# Design review: a minibinder for HmuT

The target was the hemin-binding periplasmic protein HmuT from Bacteroidota.

Target sequence: MSRFYRITLCCLLHIGGWVTAQERIITLNSSLTETVYGLGVGKRMVATDVTSISPKAAAALPRVSKNRSVSAEGLLSFRPTVVIANEGDLSKAVIQQIRAAGVRYVSIRPDYSAQGALRYIQEVADAVGESAAGRNLVSRTKISLDHTLELVRKENRGKEPPKVLFIYARGTGTMSVAGKGSSLDAMISLAGGKNAVQEFSDFKPYTTEALVQANPDIVLMFDFGASSLGGKEAILKLPGMRITNAGKHGRILVMNASLLVNFSNRLPDAILELHRGFRNVMDSK

Starting binder: DEDDLSEEDEIEYQIFLQMFRSMLRRRRRRGDENAAKALEALQDVDVDDEEAIEEVAKYLSPDDAAFFLSAMPYFLRRLRRRRR

Predicted structure:
Amino acid sequence: MSRFYRITLCCLLHIGGWVTAQERIITLNSSLTETVYGLGVGKRMVATDVTSISPKAAAALPRVSKNRSVSAEGLLSFRPTVVIANEGDLSKAVIQQIRAAGVRYVSIRPDYSAQGALRYIQEVADAVGESAAGRNLVSRTKISLDHTLELVRKENRGKEPPKVLFIYARGTGTMSVAGKGSSLDAMISLAGGKNAVQEFSDFKPYTTEALVQANPDIVLMFDFGASSLGGKEAILKLPGMRITNAGKHGRILVMNASLLVNFSNRLPDAILELHRGFRNVMDSK
Amino acid sequence: DEDDLSEEDEIEYQIFLQMFRSMLRRRRRRGDENAAKALEALQDVDVDDEEAIEEVAKYLSPDDAAFFLSAMPYFLRRLRRRRR
């Protein structure tokens, strides 16, 4: 009975025949990863860094390192064609080693502005050979950004910008505040707030005196920073907090760290979320 | 492999490094030679390399060194607890 079977040609070879050799992409931060996925080429990624947990498909990728500086051997084990990083994230020695193995290295400098975010998108697109997709994503992101910034202007019309203090926290012993020129300073301004710190640049140690002198309307923290202190209720109990405008009104904002520092294709989303946070806590009382 | 920081702690560590590198890059662009040296030294720092961490701190202002040194040893202590 089994002598009359037919051998059917397998059509599965057709799938393999329409994909040429493609880039094998490694990205070394979450903004680069999200941009590659926003370009529609996330399937070309072979590994990424630990911070790249969005989109969900990126969270499943192999990690290039765990609590270690990134090594050339670690990178090369994934057989990448291109490694994309922010300027200064890899040592010259690692760069030379991967280049000697025929791997392209692309260094991108972030610029904490609306225009800088658009440039960042296009530079990632060019790095992965998708310049046309880059122009499209830049155009869509610019439209969203212009719309979001107009919304911020409209909803802030006739109101003073809230004074916002960003606190970096790592449990009970390590807190710092963000001064002028930081990415947090830029994000606060784009979202329609004003940095409560005007007298210094970069990060400086948090003190109760500095908090009280700043007298912020809003305290802003990363999600992991707030959780490390025990949440909003614990933050409101910090010495001096209750005498600030923020503490009197319970105005503690928490935002995802990767989103809050994203100066790439998610910048419109970051601005909108932060701005809505400002309006929600300022307008509720 | 099982002796590494938790995924959450590793993410926090890398976000801190990204923020700190960003600050150093901005200062380097303005001609700060110590920021350039700190940034170069930081590129090869492992979380458990106390000597390398202190080498970075040598190029930092007192305020930046205080922030860096208090944050970096925190992650080292968390790593050592997991490796026990």

All structures and binding outcomes here were computed, not measured.

## 1. F16I, R26L and R29L

In the binder's first helix, Phe16 lay against target Tyr168, Arg26 bonded to target Asp202 and the Gly181 backbone, and Arg29 sat beside the target's like-charged Arg109. Judged against the parent sequence, F16I, R26L and R29L conferred diminished predicted binding and were dropped. Ile16 and Leu29 kept their neighbors, while Leu26 traded polar bonds for packing on target Tyr112, Gly181 and Ser182. That trade, or the missing ring at 16, may have been costly.

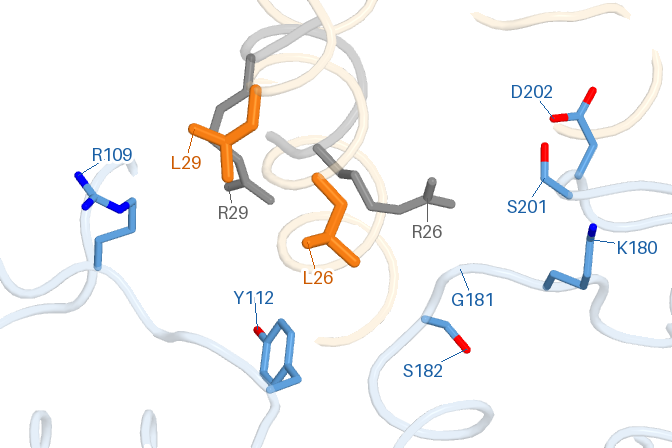
R26L and R29L near target Arg109, Tyr112, Gly181 and Asp202, with old side chains gray, new ones orange and target residues blue. In every panel, a dashed line is a polar contact in that particular model; the description keeps to bonds found in a majority of the models.

## 2. E7D and A71T

Binder Glu7 grazed target Val50 and Arg63, while Ala71, in the fourth helix, had no stable partner. The E7D and A71T change was predicted to be neutral and was not kept. Asp7 paired with target Lys66 and Thr71 met Tyr168 and Thr174, but lost contacts between the binder's N-terminal loop and target Asn67 perhaps offset these gains.

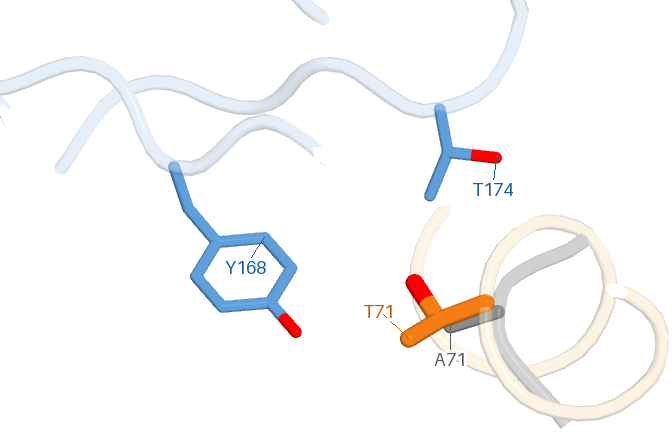
A71T beside target Tyr168 and Thr174.

## 3. F16A and R26M

F16A removed the binder's ring from target Tyr168, and R26M removed the charge facing target Asp202. Checked in silico, the variant looked like a downgrade and was discarded. Ala16 still touched Tyr168, but Met26 reached only target Tyr112. As in variant 1, both positions changed together, so either could have been responsible.

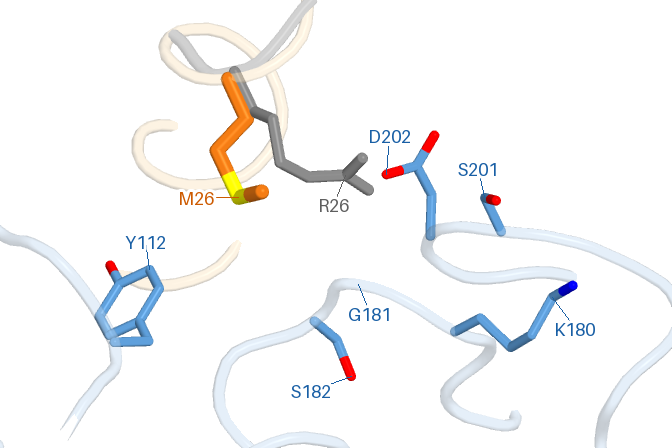
R26M near target Tyr112, Gly181 and Asp202.

## 4. I15F and V47P

Binder Ile15 rested on target Thr51 and Phe224, and loop residue Val47 shared a backbone hydrogen bond with target Asn67. The predicted verdict on I15F with V47P was an equivalent binder, and the parent sequence stayed. Phe15 extended to target Ala257, Ser258 and Val261, suggesting room for a larger hydrophobe. Proline, which has no amide hydrogen, lost the backbone bond.

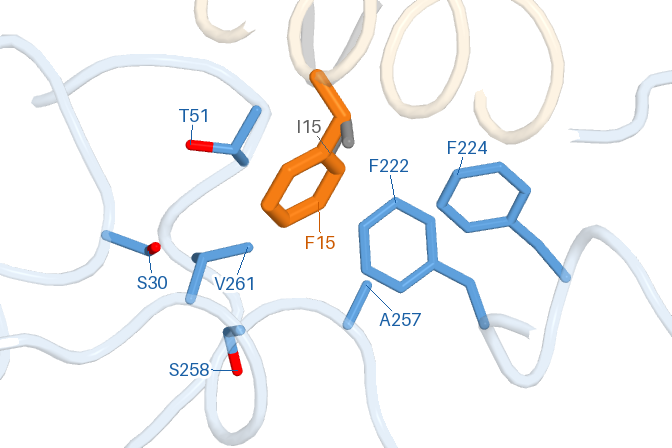
I15F among target Thr51, Phe224, Ala257, Ser258 and Val261.

## 5. F75R and R78K

In the binder's fourth helix, Phe75 leaned on target Arg170 and Arg78 had no regular contact. With F75R and R78K, the modelled hold was neither tighter nor looser, and neither was retained. The new side chains did not engage the target, so the ring at 75 probably contributed little.

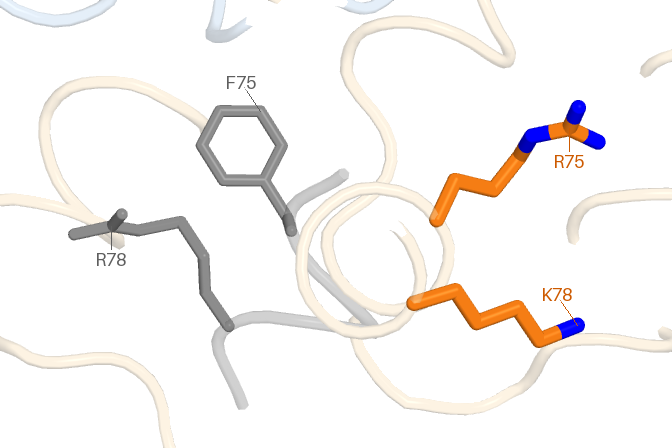
F75R and R78K, with the old binder overlaid on the new pose and no target residue near enough to draw.

## 6. I15D and D48Y

I15D replaced the binder's hydrophobe against target Thr51 and Phe224, and D48Y replaced a loop acid paired with target Arg68. The variant was predicted to bind far less avidly than the parent sequence and was rejected. Asp15 lost Phe224 and only skimmed the surface, while Tyr48 lay on target Asn67. Placing a charge in a largely nonpolar patch was the likeliest cause, though the lost salt bridge may have contributed.

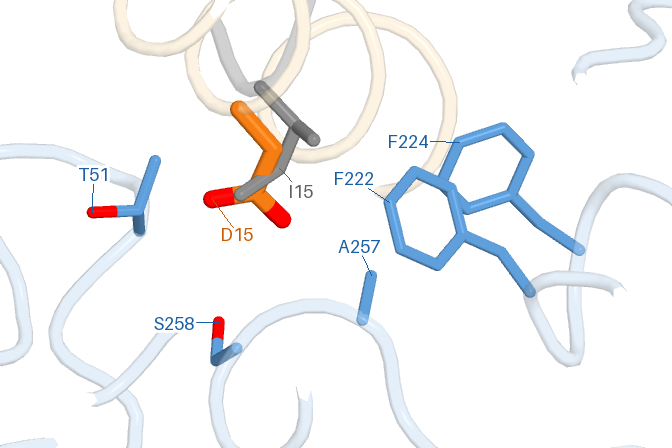
I15D near target Thr51, Phe222, Phe224 and Ala257.

## 7. D4N and R83K

Near the binder's ends, Asp4 hydrogen-bonded to target Asn67 and Arg83 approached the target's like-charged Arg68. Against the parent sequence, D4N and R83K conferred no change in predicted binding and were left behind. Asn4 touched Asn67 without the bond, and Lys83 had no lasting contact. Both positions appeared peripheral.

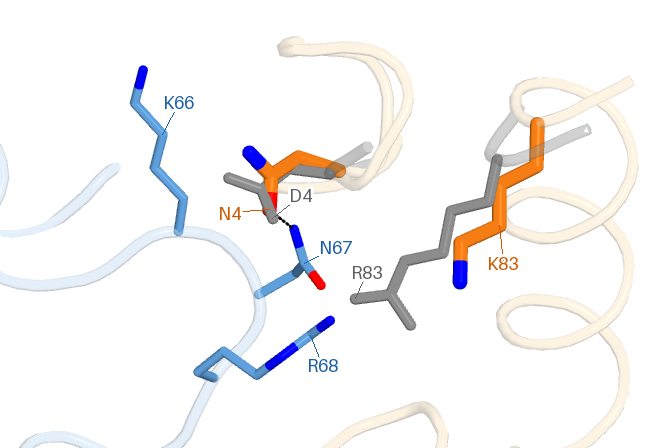
D4N and R83K near target Lys66, Asn67 and Arg68.

## 8. I11A, E12D and M23L

Binder Ile11 covered target Val50 and Thr51, Glu12 engaged target Arg170 and Phe224, and Met23 touched target Asp202. The combined I11A, E12D and M23L change was neutral in the model and was not adopted. Each replacement kept the same partners, including the salt bridge at 12, which probably explained the tolerance.

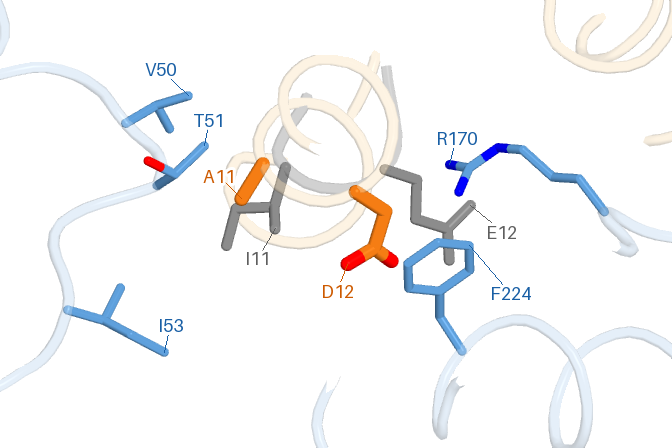
I11A and E12D by target Val50, Thr51, Arg170 and Phe224.

## 9. E8L, F67K and Y74F

Binder Glu8 had no steady partner, Phe67 sat on target Tyr168, Ser176 and Phe203, and Tyr74 touched target Arg170. Checked in silico, E8L, F67K and Y74F looked like a large downgrade and were dropped. Leu8 and Phe74 made no consistent contact. Lys67 touched Phe203 and bonded to its backbone but lost Tyr168 and Ser176, and the salt bridge from binder Asp63 to target Lys204 vanished. Swapping an aromatic ring for a charge on this aromatic surface was the leading suspect.

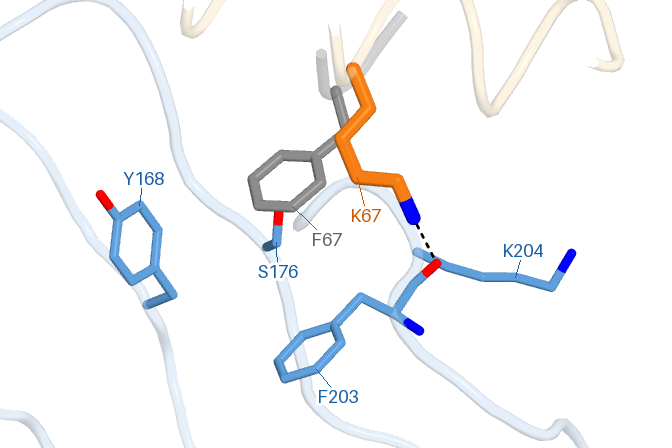
F67K near target Tyr168, Ser176, Phe203 and Lys204.

## 10. E12D and D48Q

Binder Glu12 and Asp48 formed salt bridges with target Arg170 and Arg68, respectively. The computed verdict on E12D with D48Q was an equivalent binder, so the parent sequence stood. Asp12 this time kept only target Phe224, and Gln48 hydrogen-bonded to Arg68. Neither bridge seemed essential, which strengthened the case against Asp15 in variant 6.

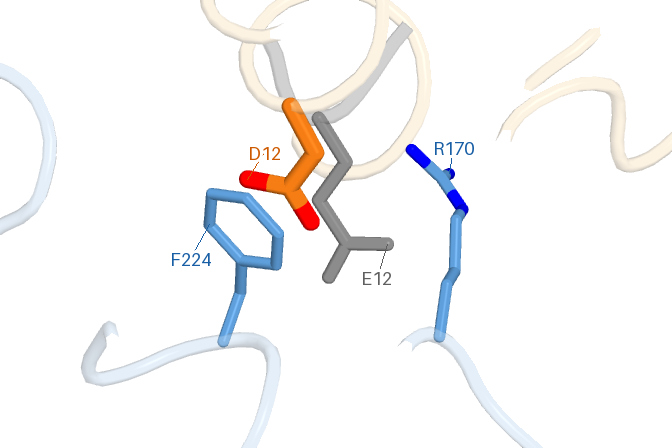
E12D beside target Arg170 and Phe224.

## 11. R27K, R28H and D44F

Binder Arg27 and Arg28 paired with target Asp202 and Glu87, respectively, and Asp44 in the second helix bonded to target Ser91. R27K, R28H and D44F left the predicted hold neither tighter nor looser and were not kept. Lys27 preserved its bridge, His28 disengaged and Phe44 brushed target Ser69. Binder Arg29 and Arg30 picked up Glu87 and Asp202, suggesting that neighboring arginines could compensate.

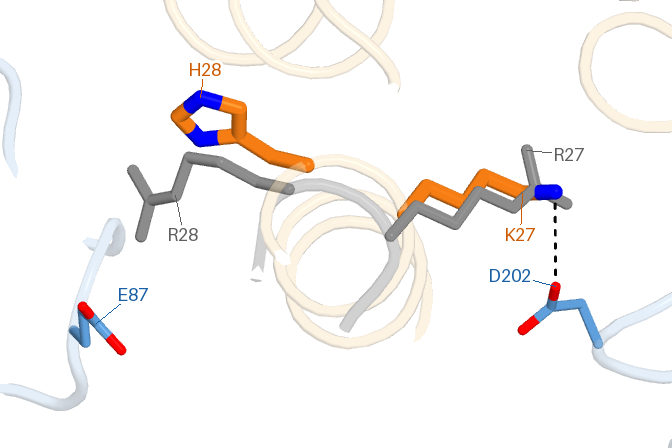
R27K and R28H near target Glu87 and Asp202.

## 12. D4E, R29Q and L79A

Binder Asp4 bonded to target Asn67, Arg29 abutted target Arg109, and Leu79 had no regular contact. The D4E, R29Q and L79A variant was expected to bind about as well as the parent sequence, which remained. Glu4 and Ala79 did not engage, and Gln29 still touched Arg109. Removing the like charge brought no evident benefit in this combination.

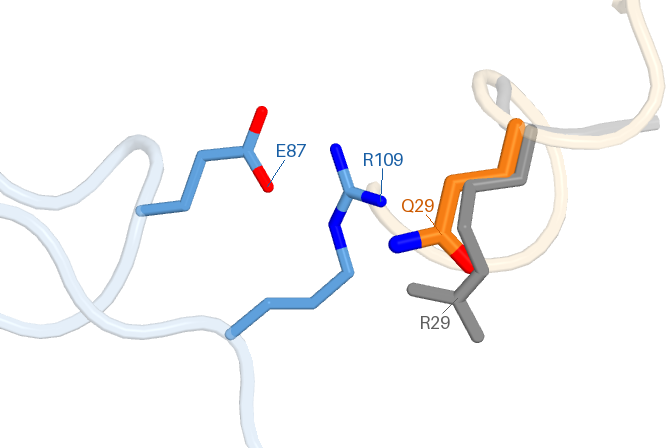
R29Q near target Glu87 and Arg109.

## 13. E10A and R29D

Binder Glu10 lay against target Val50, Lys66 and Asn67, bonding to the last one's backbone, while Arg29 faced target Arg109. Judged against the parent sequence, E10A and R29D conferred improved predicted binding, and this variant became the new parent. Asp29 turned a like-charge pairing into a salt bridge. Ala10 kept Val50 and Lys66, while binder Tyr13 reached Asn67 and Gln14 bonded to the Lys66 backbone. The smaller side chain may have let the helix settle against this loop, though neither substitution was tested alone.

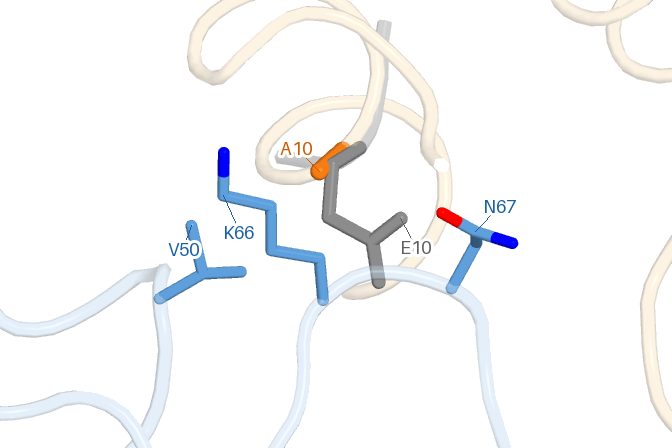
E10A against target Val50, Lys66 and Asn67.

## 14. I11N, R25N and Q43E

Binder Ile11 touched target Val50 and Thr51, Arg25 bridged target Glu87 and Asp89, and Gln43 lay along target Gly88, Leu90 and Ser91. The I11N, R25N and Q43E change was computed to be neutral and was not carried forward. Asn11 kept Thr51, Asn25 held only a bond to the Glu87 backbone, and Glu43 contacted Ser91 and Ser69. The contacts did not explain why these losses were tolerated.

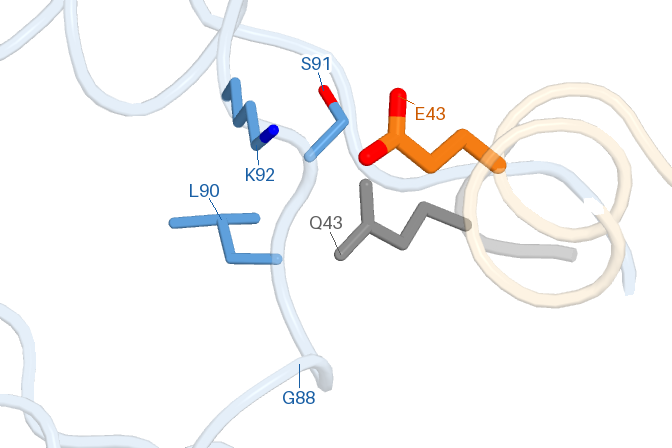
Q43E near target Gly88, Leu90 and Ser91.

## 15. A10W, Q18H and Q43T

Binder Ala10 sat against target Val50 and Lys66, Gln18 skimmed the surface around target Asn29 and Thr51, and Gln43 bonded to the target's Gly88 backbone. In silico, A10W, Q18H and Q43T looked like a downgrade and were rejected. His18 remained marginal, and Thr43 kept its packing without the bond. Trp10 touched Val50 and Asn67, but the contacts gained by binder Tyr13 and Gln14 in variant 13 disappeared, consistent with crowding.

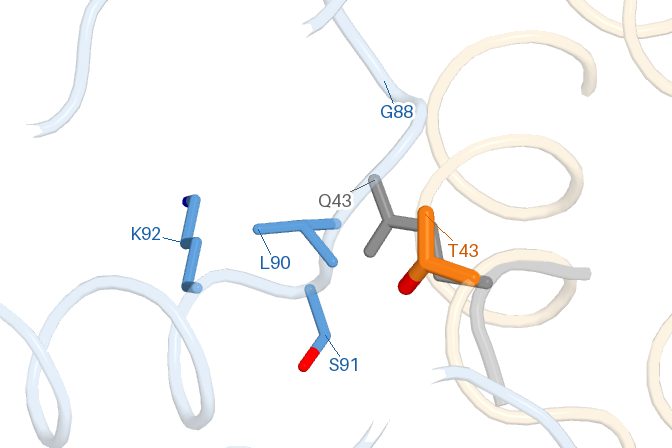
Q43T near target Gly88, Leu90 and Ser91.

## 16. D4E and M23Q

Binder Asp4 now only grazed target Asn67, and Met23 rested on target Asp202. The predicted verdict on D4E with M23Q was an equivalent binder, leaving the parent sequence unchanged. Glu4 paired with target Lys66, and Gln23 added a hydrogen bond to the target's Phe203 backbone. These polar bonds may have barely repaid the cost of displacing water.

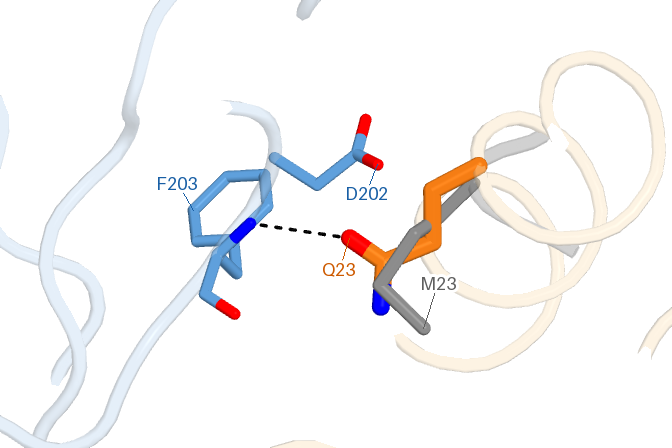
M23Q beside target Asp202 and Phe203.

## 17. M23Q, D29W and F67W

Binder Met23 touched target Asp202, Asp29 paired with target Arg109, and Phe67 covered target Tyr168, Ser176 and Phe203. With M23Q, D29W and F67W, the modelled hold was tighter, and all were kept. Gln23 again bonded to the Phe203 backbone, Trp29 lay against Arg109, and Trp67 retained phenylalanine's partners. Because M23Q had shown no gain in variant 16, the tryptophans were the likelier contributors, perhaps through broader aromatic packing at 67 or a cation–π interaction at 29.

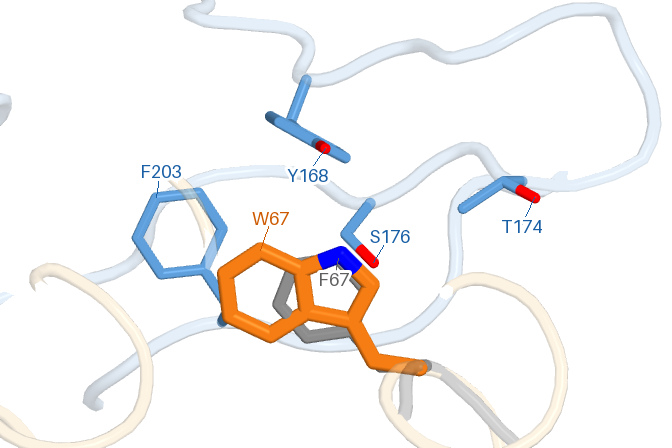
F67W against target Tyr168, Thr174, Ser176 and Phe203.

## The resulting design and the target's preferences

Variant 17 was the best overall. It carried E10A, M23Q, R29W and F67W relative to the start, with better predicted binding and a confidently modelled interface.

Final binder: DEDDLSEEDAIEYQIFLQMFRSQLRRRRWRGDENAAKALEALQDVDVDDEEAIEEVAKYLSPDDAAWFLSAMPYFLRRLRRRRR

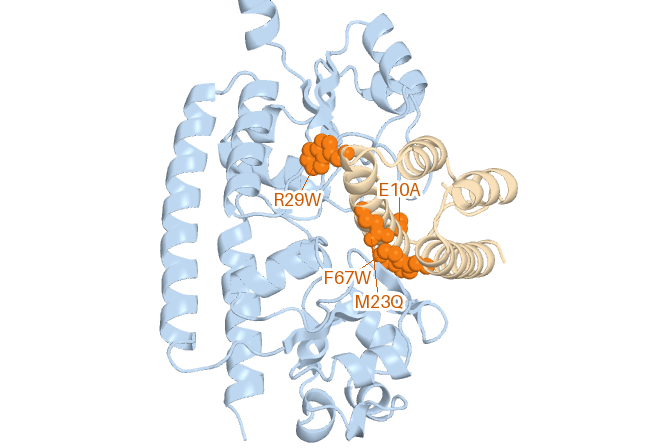
The final complex, with the target pale blue, the binder pale orange and side chains that differ from the start as orange spheres.

The predictions favored a hydrophobe at binder position 15, facing target Phe222 and Phe224, and an aromatic ring at 67, facing target Tyr168 and Phe203. They also favored keeping binder Phe16 against Tyr168 and Arg26 paired with target Asp202. A small residue suited binder position 10, beside target Val50 and Lys66, and aspartate or tryptophan suited 29, opposite target Arg109. Binder positions 4, 11, 12 and 23 were more forgiving.

The changes to avoid were charges at binder positions 15 or 67, which accompanied the largest predicted losses, along with bulk at 10 and the joint replacement of Phe16 and Arg26. Every variant combined substitutions, so each of these preferences remained an inference.